The target is the copper chaperone CopZ from Eubacteriales.

Target sequence: MFGKNKDLKEITLEIEGMACPMCEAHMNDAIRKLYPEAKKVKSSHKKGITTFLNSDIPDEEKLSTIVEETGYELKSMTVK

Starting antibody Fv, numbered sequentially along each chain: VH: QVQLQQSGPELVRPGVSVKISCKGSGYDFDASLSHWVKQSHAKSLEWIGVFANFLDTVNYNQKFKGRATMTVDKSSSTAYMELARLTSEDSAIYYCARIILGGSGSGIEMYWGQGTSVTVSS VL: DIVLTQSPASLAVSLGQRATISCRASESLILGSLNLLNWFQQKPGQPPKLLISAASKLASGVPARFIGSGSGTDFSLNIHPVEEDDTAMYFCQQTRSRPRTFGGGTKLEIK

Co-folded model of the target and the binder:
């Protein structure tokens, strides 16, 4: 159950403008590049959502920077 | 240490192209964004565009689209910006800038090259 | 394009006093909880240097006497106390919408 000393946080990004399946792959690659320790990275262009698990709360400014460079818009970040 | 080294000054005639290089060191090139900025004699700053090195995508300010071409050579950690069909209005200092996406710190990290002076002779 | 209007165009401030530079945007710079406005310092003969990101976040290595504030369309950079080394041009930049745009700059001189 507890193989680690750290709690992982579930991060949900609401993203506007993801219009294609390739956009999902680009978002996943961007998240993995920015947060190499992130797990279960998934994106859905139909739901406009990217989710992943991370040990730290991500910096919203860095996230908005990378999402802007993919051509989309970050609407919100939710942490559980 | 993060360092960005730009190519030297250019003196060119109207109608030709110039290609400026920007070599980086001290960071993971693939984990960075390559920006280009023009600073004219009026000291105004204009964003030319960005190349997202890790995605191989490019986005141009519409003002420069069709004249500016941004490329990268990942093996040498070098970004390039080529500006075509130069006029006297293109005489300016051209900067490369890098936004570095690595690290766990708050905010963004941004580094600038020393600038490349381009003079278009009358 | 989003237009950024800086004021004043120039100012002279006595050593140790406060300098206040304002930047007004033609459209809101809010994205979620962020205000996407940066401040840059450019000393003579040098490239710009990032001072403040996201309206109020101090960049690495920048002294705490640089304070960014504001929200929406109205932003300011406060420098207190001003030091001789602060003689420079100061630019705001928005990153809310493409193309990224800069203010016209403010020249700060120390008396």
């Amino acid at each position: 159950m507890f193989g680690k000393n750290k709690d992982l946080k579930e991060i949900t990004l609401e993203i506007e403008g993801m219009a294609c399946p390739m956009c999902e792959a680009h978002m996943n690659d961007a998240i993995r590049k920015l947060y190499p320790e992130a797990k279960k990275v998934k994106s859905s262009h139909k739901k406009g959502i990217t989710t992943f698990l991370n040990s730290d709360i991500p910096d919203e400014e860095k996230l908005s920077t990378i999402v802007e460079e993919t051509g989309y818009e970050l609407k919100s970040m939710t942490v559980k | 240490q993060v360092q960005l080294q730009q190519s030297g000054p250019e003196l060119v005639r109207p109608g030709v192209s110039v290609k400026i290089s920007c070599k980086g060191s001290g960071y993971d090139f693939d984990a960075s964004l390559s920006h280009w900025v023009k600073q004219s004699h009026a000291k105004s700053l204009e964003w030319i565009g960005v190349f997202a090195n890790f995605l191989d995508t490019v986005n141009y300010n519409q003002k420069f689209k069709g004249r500016a071409t941004m490329t990268v050579d990942k093996s040498s950690s070098t970004a390039y910006m080529e500006l075509a069909r130069l006029t006297s209005e293109d005489s300016a200092i051209y900067y490369c800038a890098r936004i570095i996406l690595g690290g766990s710190g708050s905010g963004i990290e941004m580094y600038w090259g020393q600038g490349t002076s381009v003079t278009v002779s009358s | 394009d989003i237009v950024l209007t800086q004021s004043p165009a120039s100012l002279a401030v006595s050593l140790g006093q406060r300098a206040t530079i304002s930047c007004r945007a033609s459209e809101s710079l809010i994205l979620g909880s962020l205000n996407l406005l940066n401040w840059f310092q450019q000393k003579p003969g040098q490239p710009p240097k990032l001072l403040i990101s996201a309206a109020s976040k101090l960049a690495s290595g920048v002294p705490a006497r640089f304070i960014g504030s504001g929200s929406g369309t109205d932003f300011s950079l406060n420098i207190h106390p001003v030091e001789e080394d602060d003689t420079a041009m100061y630019f705001c930049q928005q990153t809310r919408s493409r193309p990224r745009t800069f203010g016209g700059g403010t020249k700060l001189e120390i008396k």

The structures and binding effects described here, however plausible, are computed predictions and have not been measured.

## Round 1: heavy Ser104

Heavy Ser104→Asp makes no appreciable difference to predicted binding. The serine, in CDR-H3, only grazes target Lys62. An aspartate could in principle pair with that lysine, but it forms no lasting contact with the target. Little is lost or gained, and the starting design is kept.

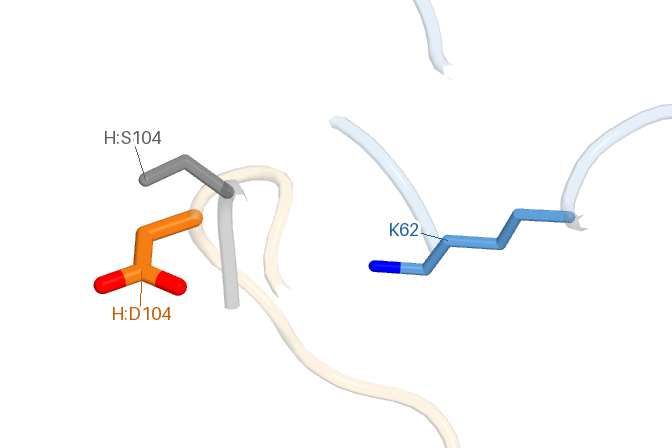
Heavy Ser104→Asp near target Lys62, with the old side chain in gray, the new one in orange and the target in blue. Each close-up shows one of several predicted models, with close polar atoms joined by dashes; the text counts only contacts that most of the models share.

## Round 2: light Leu34

Versus the starting design, light Leu34→Arg is predicted to bind worse. The leucine, in CDR-L1, rests against target Glu60 and Glu61. Arginine forms a salt bridge with Glu60 and reaches Ser64, but it leaves Glu61, and neighbouring light Ser33 loses its hydrogen bond to Glu60. The new charge pair apparently fails to repay the disturbance, and leucine stays.

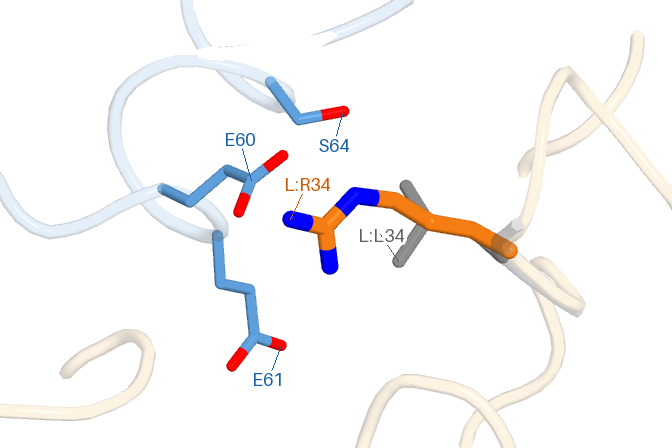
Light Leu34→Arg with target Glu60, Glu61 and Ser64, the old binder laid onto the new pose.

## Round 3: heavy Glu109 and light Lys57

Judged against the starting design, the variant with heavy Glu109→Gln and light Lys57→Arg has a firmer predicted hold on the target. Heavy position 109, in CDR-H3, makes no persistent target contact with either residue. Light position 57, in CDR-L2, forms salt bridges with target Asp59 and Glu61 both before and after.

Arginine's broad guanidinium group may span these carboxylates better, and removing a negative charge may ease the approach to an acidic surface. The contacts do not distinguish these explanations. Both edits are carried forward.

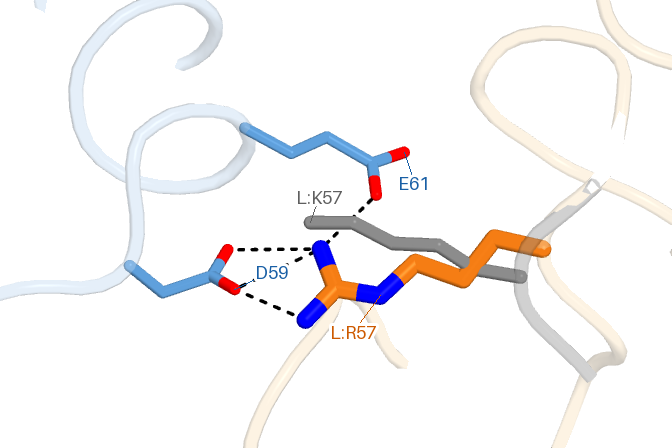
Light Lys57→Arg with target Asp59 and Glu61.

## Round 4: heavy Asp30 and light Leu36

For the variant with heavy Asp30→Glu and light Leu36→Phe, the modelled interface binds about as well as that of the best design so far. In CDR-H1, the longer acid still only brushes target Lys33. In CDR-L1, phenylalanine settles against target Ser64, which leucine scarcely reached, though a small polar residue probably offers a ring little to bury. Neither edit is retained.

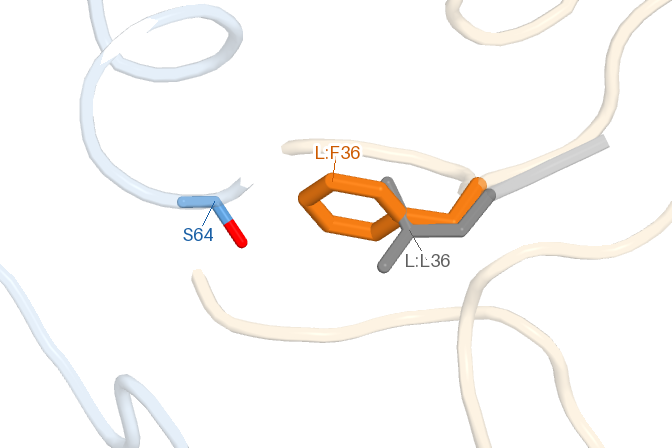
Light Leu36→Phe with target Ser64.

## Round 5: light Leu31

Light Leu31→Arg makes predicted binding stronger. This CDR-L1 leucine lies against Leu74 and Lys75 on a target strand. Arginine instead lies along Glu73 and reaches the adjacent helix, hydrogen-bonding to Ser64 and forming a salt bridge with Glu68. A long, positive side chain seems well matched to this acidic, polar patch.

CDR-H2 also adjusts: heavy Ala52 meets target Glu69 and heavy Phe54 moves onto target Leu34, while heavy Leu55 leaves His26 and heavy Asn59 loses its hydrogen bond to the Glu69 backbone. The edit joins the best design so far.

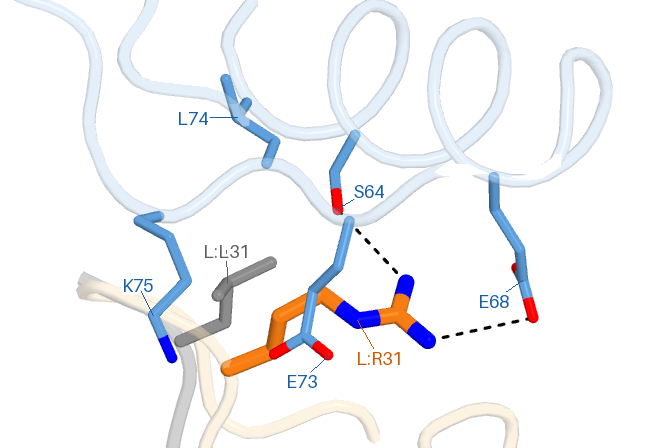
Light Leu31→Arg with target Ser64, Glu68, Glu73, Leu74 and Lys75.

## Round 6: heavy Ile100 and light Arg98

Versus the best design so far, the combination of heavy Ile100→Pro and light Arg98→Lys is predicted to bind better. In CDR-L3, lysine keeps the salt bridge to target Glu69 but gives up arginine's contacts with Glu68. In CDR-H3, proline, like isoleucine, only skims target Lys62.

Nearby, however, heavy Leu101 gains contact with target Lys62 and Thr65, and heavy Ser104 with Asp56. Proline restricts the backbone and may hold the loop in a favorable shape, although its effect cannot be separated from the lysine's. Both edits are carried forward.

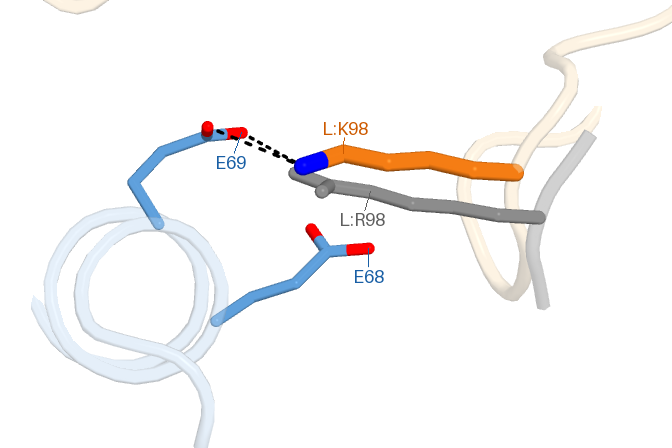
Light Arg98→Lys with target Glu68 and Glu69.

## Round 7: heavy Phe54

Judged against the best design so far, the heavy Phe54→Leu variant has a looser predicted hold. The CDR-H2 phenylalanine covers a hydrophobic patch formed by target Leu34 and Ile66. Leucine still touches both, and adds contact and a backbone hydrogen bond with Lys33, while heavy Leu55 reaches target Ala30 and Ile66. These gains do not explain the decline; perhaps the flat ring fills the patch better. Phenylalanine stays.

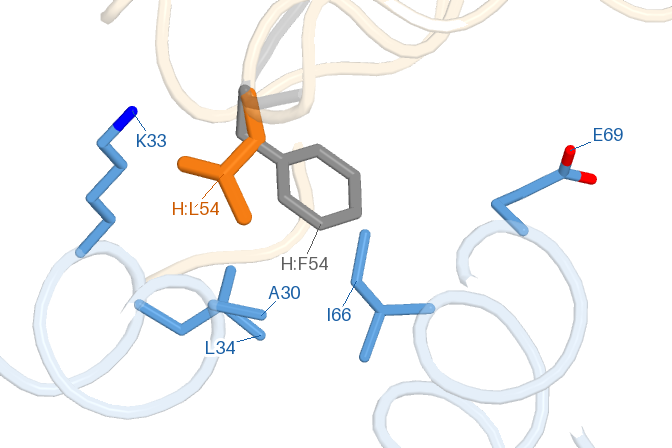
Heavy Phe54→Leu with target Ala30, Lys33, Leu34, Ile66 and Glu69.

## Round 8: heavy Ala31 and light Arg57

With heavy Ala31→Leu and light Arg57→Thr, the modelled interface binds far worse than that of the best design so far. The CDR-H1 edit merely trades a glancing contact with target Leu34 for one with Lys33. Threonine, short and neutral, loses the salt bridges to Asp59 and Glu61. Light Ala54 meets Glu61, but heavy Leu101 and Ser104 give up the contacts gained in round 6. The missing charge pairs are a likely cause, though the leucine may contribute. Both edits are dropped.

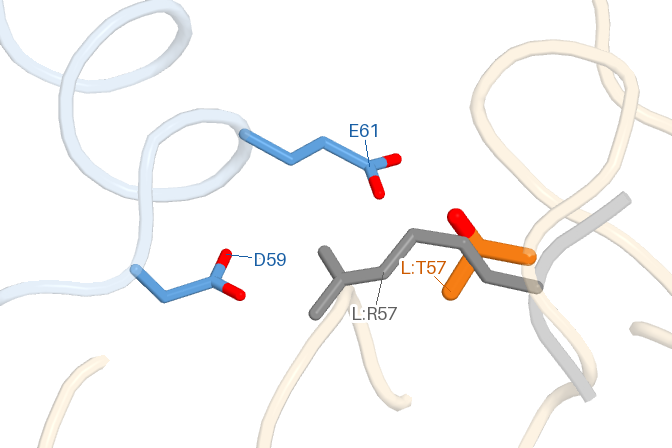
Light Arg57→Thr with target Asp59 and Glu61.

## Round 9: light Ser53

Light Ser53→Tyr makes predicted binding much weaker. This framework serine, just before CDR-L2, hydrogen-bonds to target Glu61. Tyrosine bonds to Asp59 instead and presses against Glu61 and Lys62, and the antibody shifts on the target. Despite new contacts elsewhere, heavy Phe54 leaves target Leu34 and Ile66, and heavy Leu55 leaves Glu69. The ring seems too large to fit in the original pose, and serine is kept.

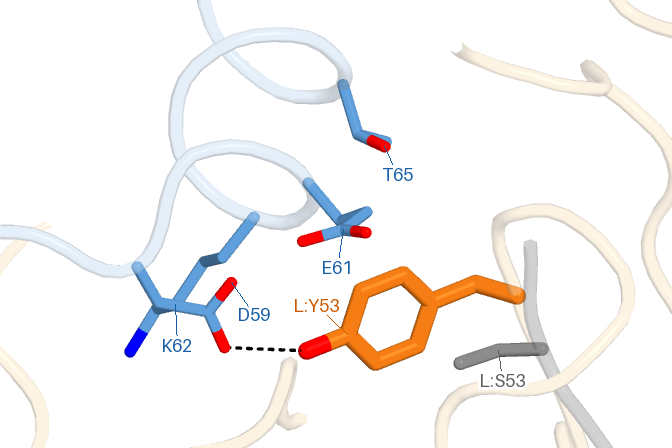
Light Ser53→Tyr with target Asp59, Glu61, Lys62 and Thr65.

## Round 10: heavy Ala52 and Ser106

Versus the best design so far, heavy Ala52→Leu with heavy Ser106→Glu is predicted to bind worse. In CDR-H2, leucine makes fuller contact with target Glu69, but heavy Leu55 moves from that residue to Asp29 and Ala30. In CDR-H3, glutamate remains at the fringe of target Asp59 and Lys62, while heavy Leu101 loses Lys62 and Thr65. Crowding in one loop or an acid near Asp59 in the other could be responsible. Neither edit is kept.

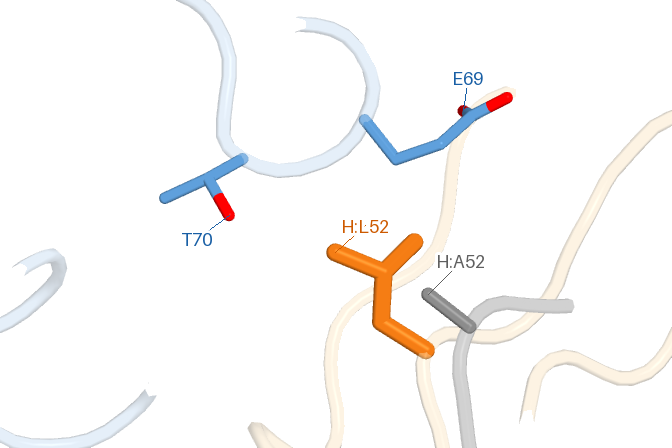
Heavy Ala52→Leu with target Glu69 and Thr70.

## Round 11: light Arg100

Judged against the best design so far, the light Arg100→Ser variant's predicted hold is about equally firm. The CDR-L3 arginine forms salt bridges with target Glu68 and Glu69, whereas serine makes no sustained contact. The arginine may be dispensable because light Arg31 and Lys98 already pair with these glutamates. With no gain from the edit, it nevertheless remains.

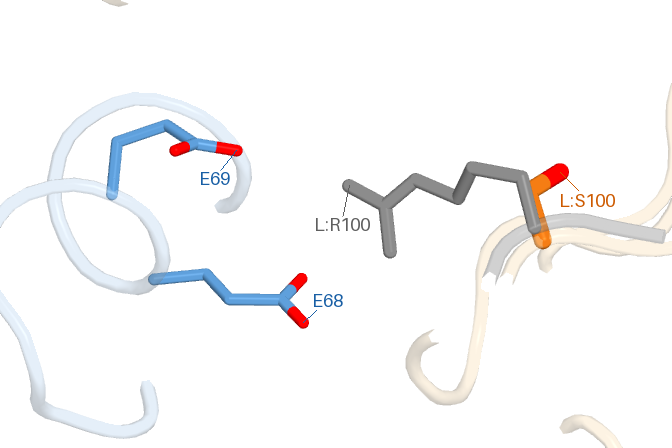
Light Arg100→Ser with target Glu68 and Glu69.

## Round 12: light Leu34

For the light Leu34→Tyr variant, the modelled interface binds far worse than that of the best design so far. Tyrosine extends leucine's contact with target Glu61 to Glu60. Meanwhile, light Arg31 loses its hydrogen bond to Ser64, and light Arg96 and Arg100 lose salt bridges to Glu73 and Glu68, respectively. As in round 2, a larger residue here seems to unsettle the surrounding polar contacts. Leucine is retained.

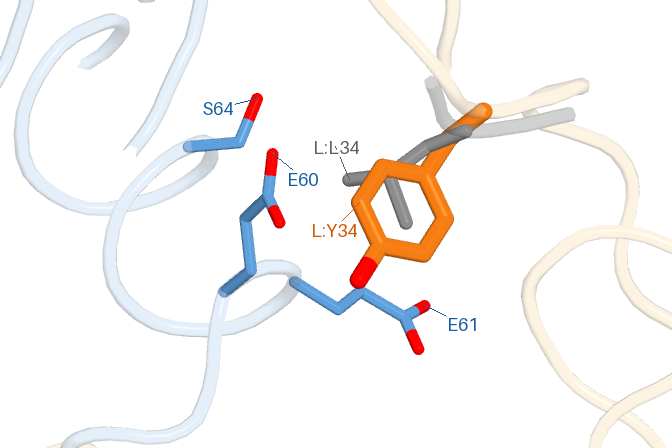
Light Leu34→Tyr with target Glu60, Glu61 and Ser64.

## Round 13: heavy Phe54 and light Arg57

Heavy Phe54→Leu together with light Arg57→Leu makes predicted binding much weaker. Heavy Leu54 now sits against target Ala30 and Lys33, away from Leu34 and Ile66. Light Leu57 cannot form the salt bridges to Asp59 and Glu61 and hardly reaches the latter. Contacts elsewhere rearrange, with CDR-H3 losing touch with Thr65 and Asp56. The heavy edit alone cost less in round 7, which suggests that removing the arginine adds to the damage. Both edits are discarded.

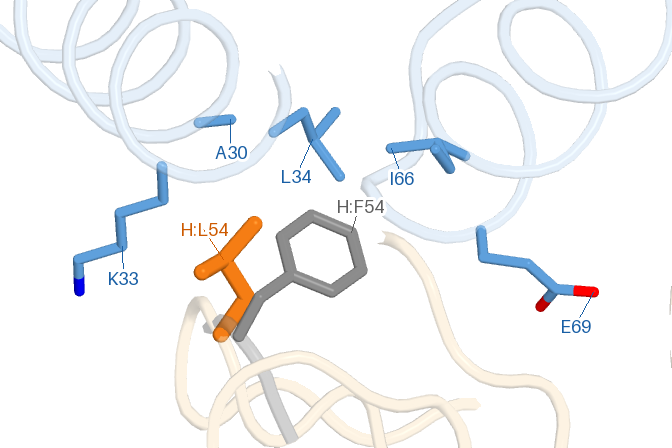
Heavy Phe54→Leu with target Ala30, Lys33, Leu34, Ile66 and Glu69.

## Round 14: heavy Ala31

Versus the best design so far, heavy Ala31→Trp is predicted to bind far worse. Where alanine only grazes target Leu34, tryptophan lies against Lys33, Leu34 and Ile66. That hydrophobic patch is already occupied, however, and heavy Phe54 loses Leu34, heavy Leu55 loses Glu69 and heavy Leu101 loses Lys62. The large indole appears to compete with its neighbours for space, so alanine stays.

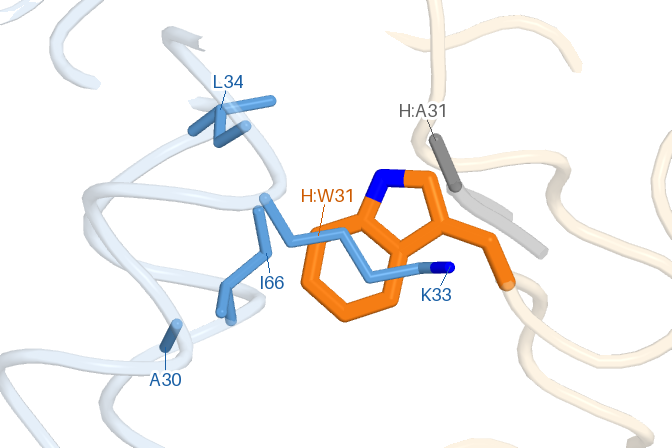
Heavy Ala31→Trp with target Ala30, Lys33, Leu34 and Ile66.

## Round 15: light Leu34 and Arg57

Judged against the best design so far, the variant with light Leu34→Tyr and light Arg57→Pro has a far looser predicted hold. Its placement on the target is too uncertain for new contacts to be described. Both original residues engage target Glu61, and proline cannot reproduce arginine's salt bridges there or at Asp59. Since the tyrosine alone was very damaging in round 12, the proline's share is unknown. Neither edit is adopted.

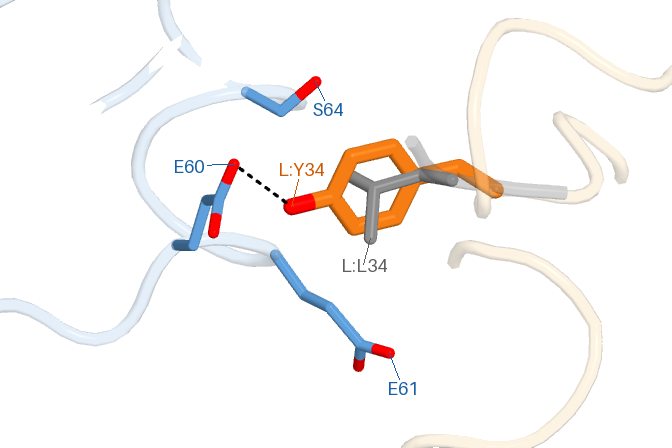
Light Leu34→Tyr with target Glu60, Glu61 and Ser64.

## Round 16: heavy Ala31 and Ser104

With heavy Ala31→Ile and heavy Ser104→Thr, the modelled interface binds worse than that of the best design so far. Isoleucine only brushes target Lys33 and Leu34. Threonine stays against Asp56 but lacks the hydrogen bond that serine makes in this design. Heavy Phe54 also loses target Leu34, as it did in round 14, and heavy Leu101 loses Thr65. Added bulk at position 31, the missing hydrogen bond or both may be responsible, and the edits are set aside.

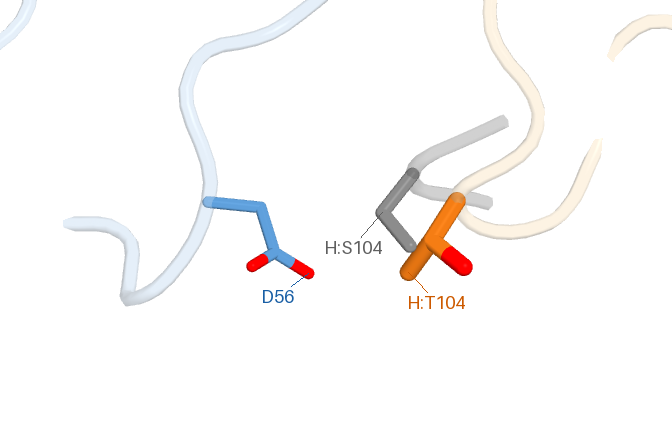
Heavy Ser104→Thr with target Asp56.

## Round 17: light Arg57

Light Arg57→Tyr makes predicted binding much weaker. No reliable arrangement of the complex emerges, so the tyrosine's contacts are unknown. It is large and can donate a hydrogen bond, but has no positive charge to offer target Asp59 and Glu61. This single edit supports the inference from rounds 8, 13 and 15 that the charge here matters. Arginine is kept.

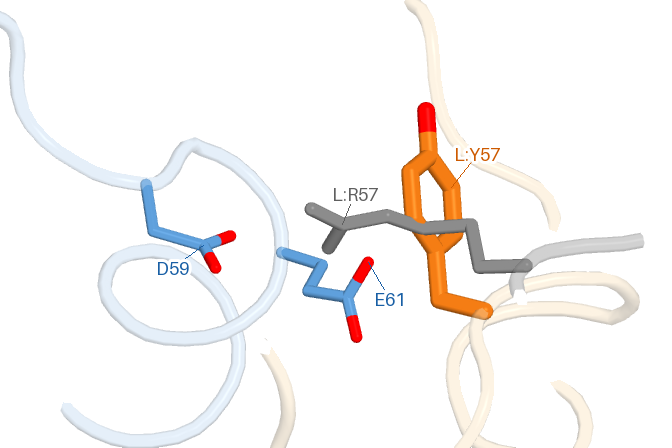
Light Arg57→Tyr with target Asp59 and Glu61.

## What the predictions favor

The best design overall is that of round 6, carrying heavy Ile100→Pro and Glu109→Gln with light Leu31→Arg, Lys57→Arg and Arg98→Lys. It is predicted to bind far better than the starting design, and its interface is modelled with confidence.

Final sequence: VH: QVQLQQSGPELVRPGVSVKISCKGSGYDFDASLSHWVKQSHAKSLEWIGVFANFLDTVNYNQKFKGRATMTVDKSSSTAYMELARLTSEDSAIYYCARIPLGGSGSGIQMYWGQGTSVTVSS VL: DIVLTQSPASLAVSLGQRATISCRASESLIRGSLNLLNWFQQKPGQPPKLLISAASRLASGVPARFIGSGSGTDFSLNIHPVEEDDTAMYFCQQTRSKPRTFGGGTKLEIK

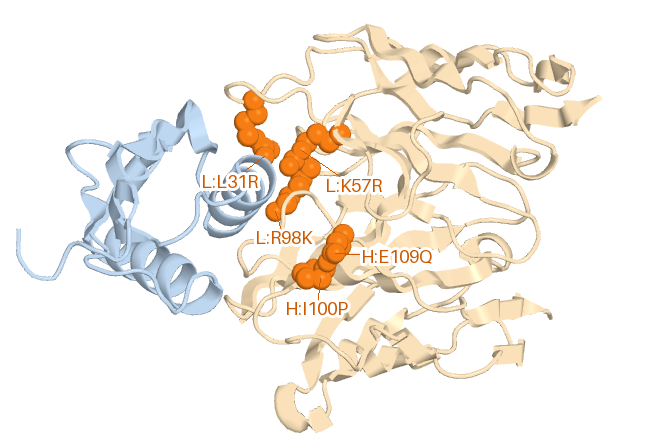
The final complex, with the target in pale blue, the binder in pale orange and the side chains that differ from the start as orange spheres.

On CopZ's acidic surface, the predictions favor well-placed positive side chains. Light position 57 needs one for target Asp59 and Glu61, and every variant with a neutral residue there fares far worse. Arginine at light position 31, reaching Ser64 and Glu68, gives the only gain traceable to a single edit. Light Arg96 and Lys98 pair with Glu73 and Glu69, though light Arg100 appears dispensable.

The hydrophobic patch at target Leu34 and Ile66 is covered by heavy Phe54 and Leu101, with the aromatic ring preferred to leucine at position 54. CDR-H3 seems best shaped to keep Leu101 against Lys62 and Thr65, and Ser104 beside Asp56.

Around these anchors, the predictions favor restraint: alanine at heavy position 31, serine at light position 53 and leucine at light position 34. Larger residues at these sites are best avoided, because even when they make new contacts of their own, they tend to displace those of their neighbours.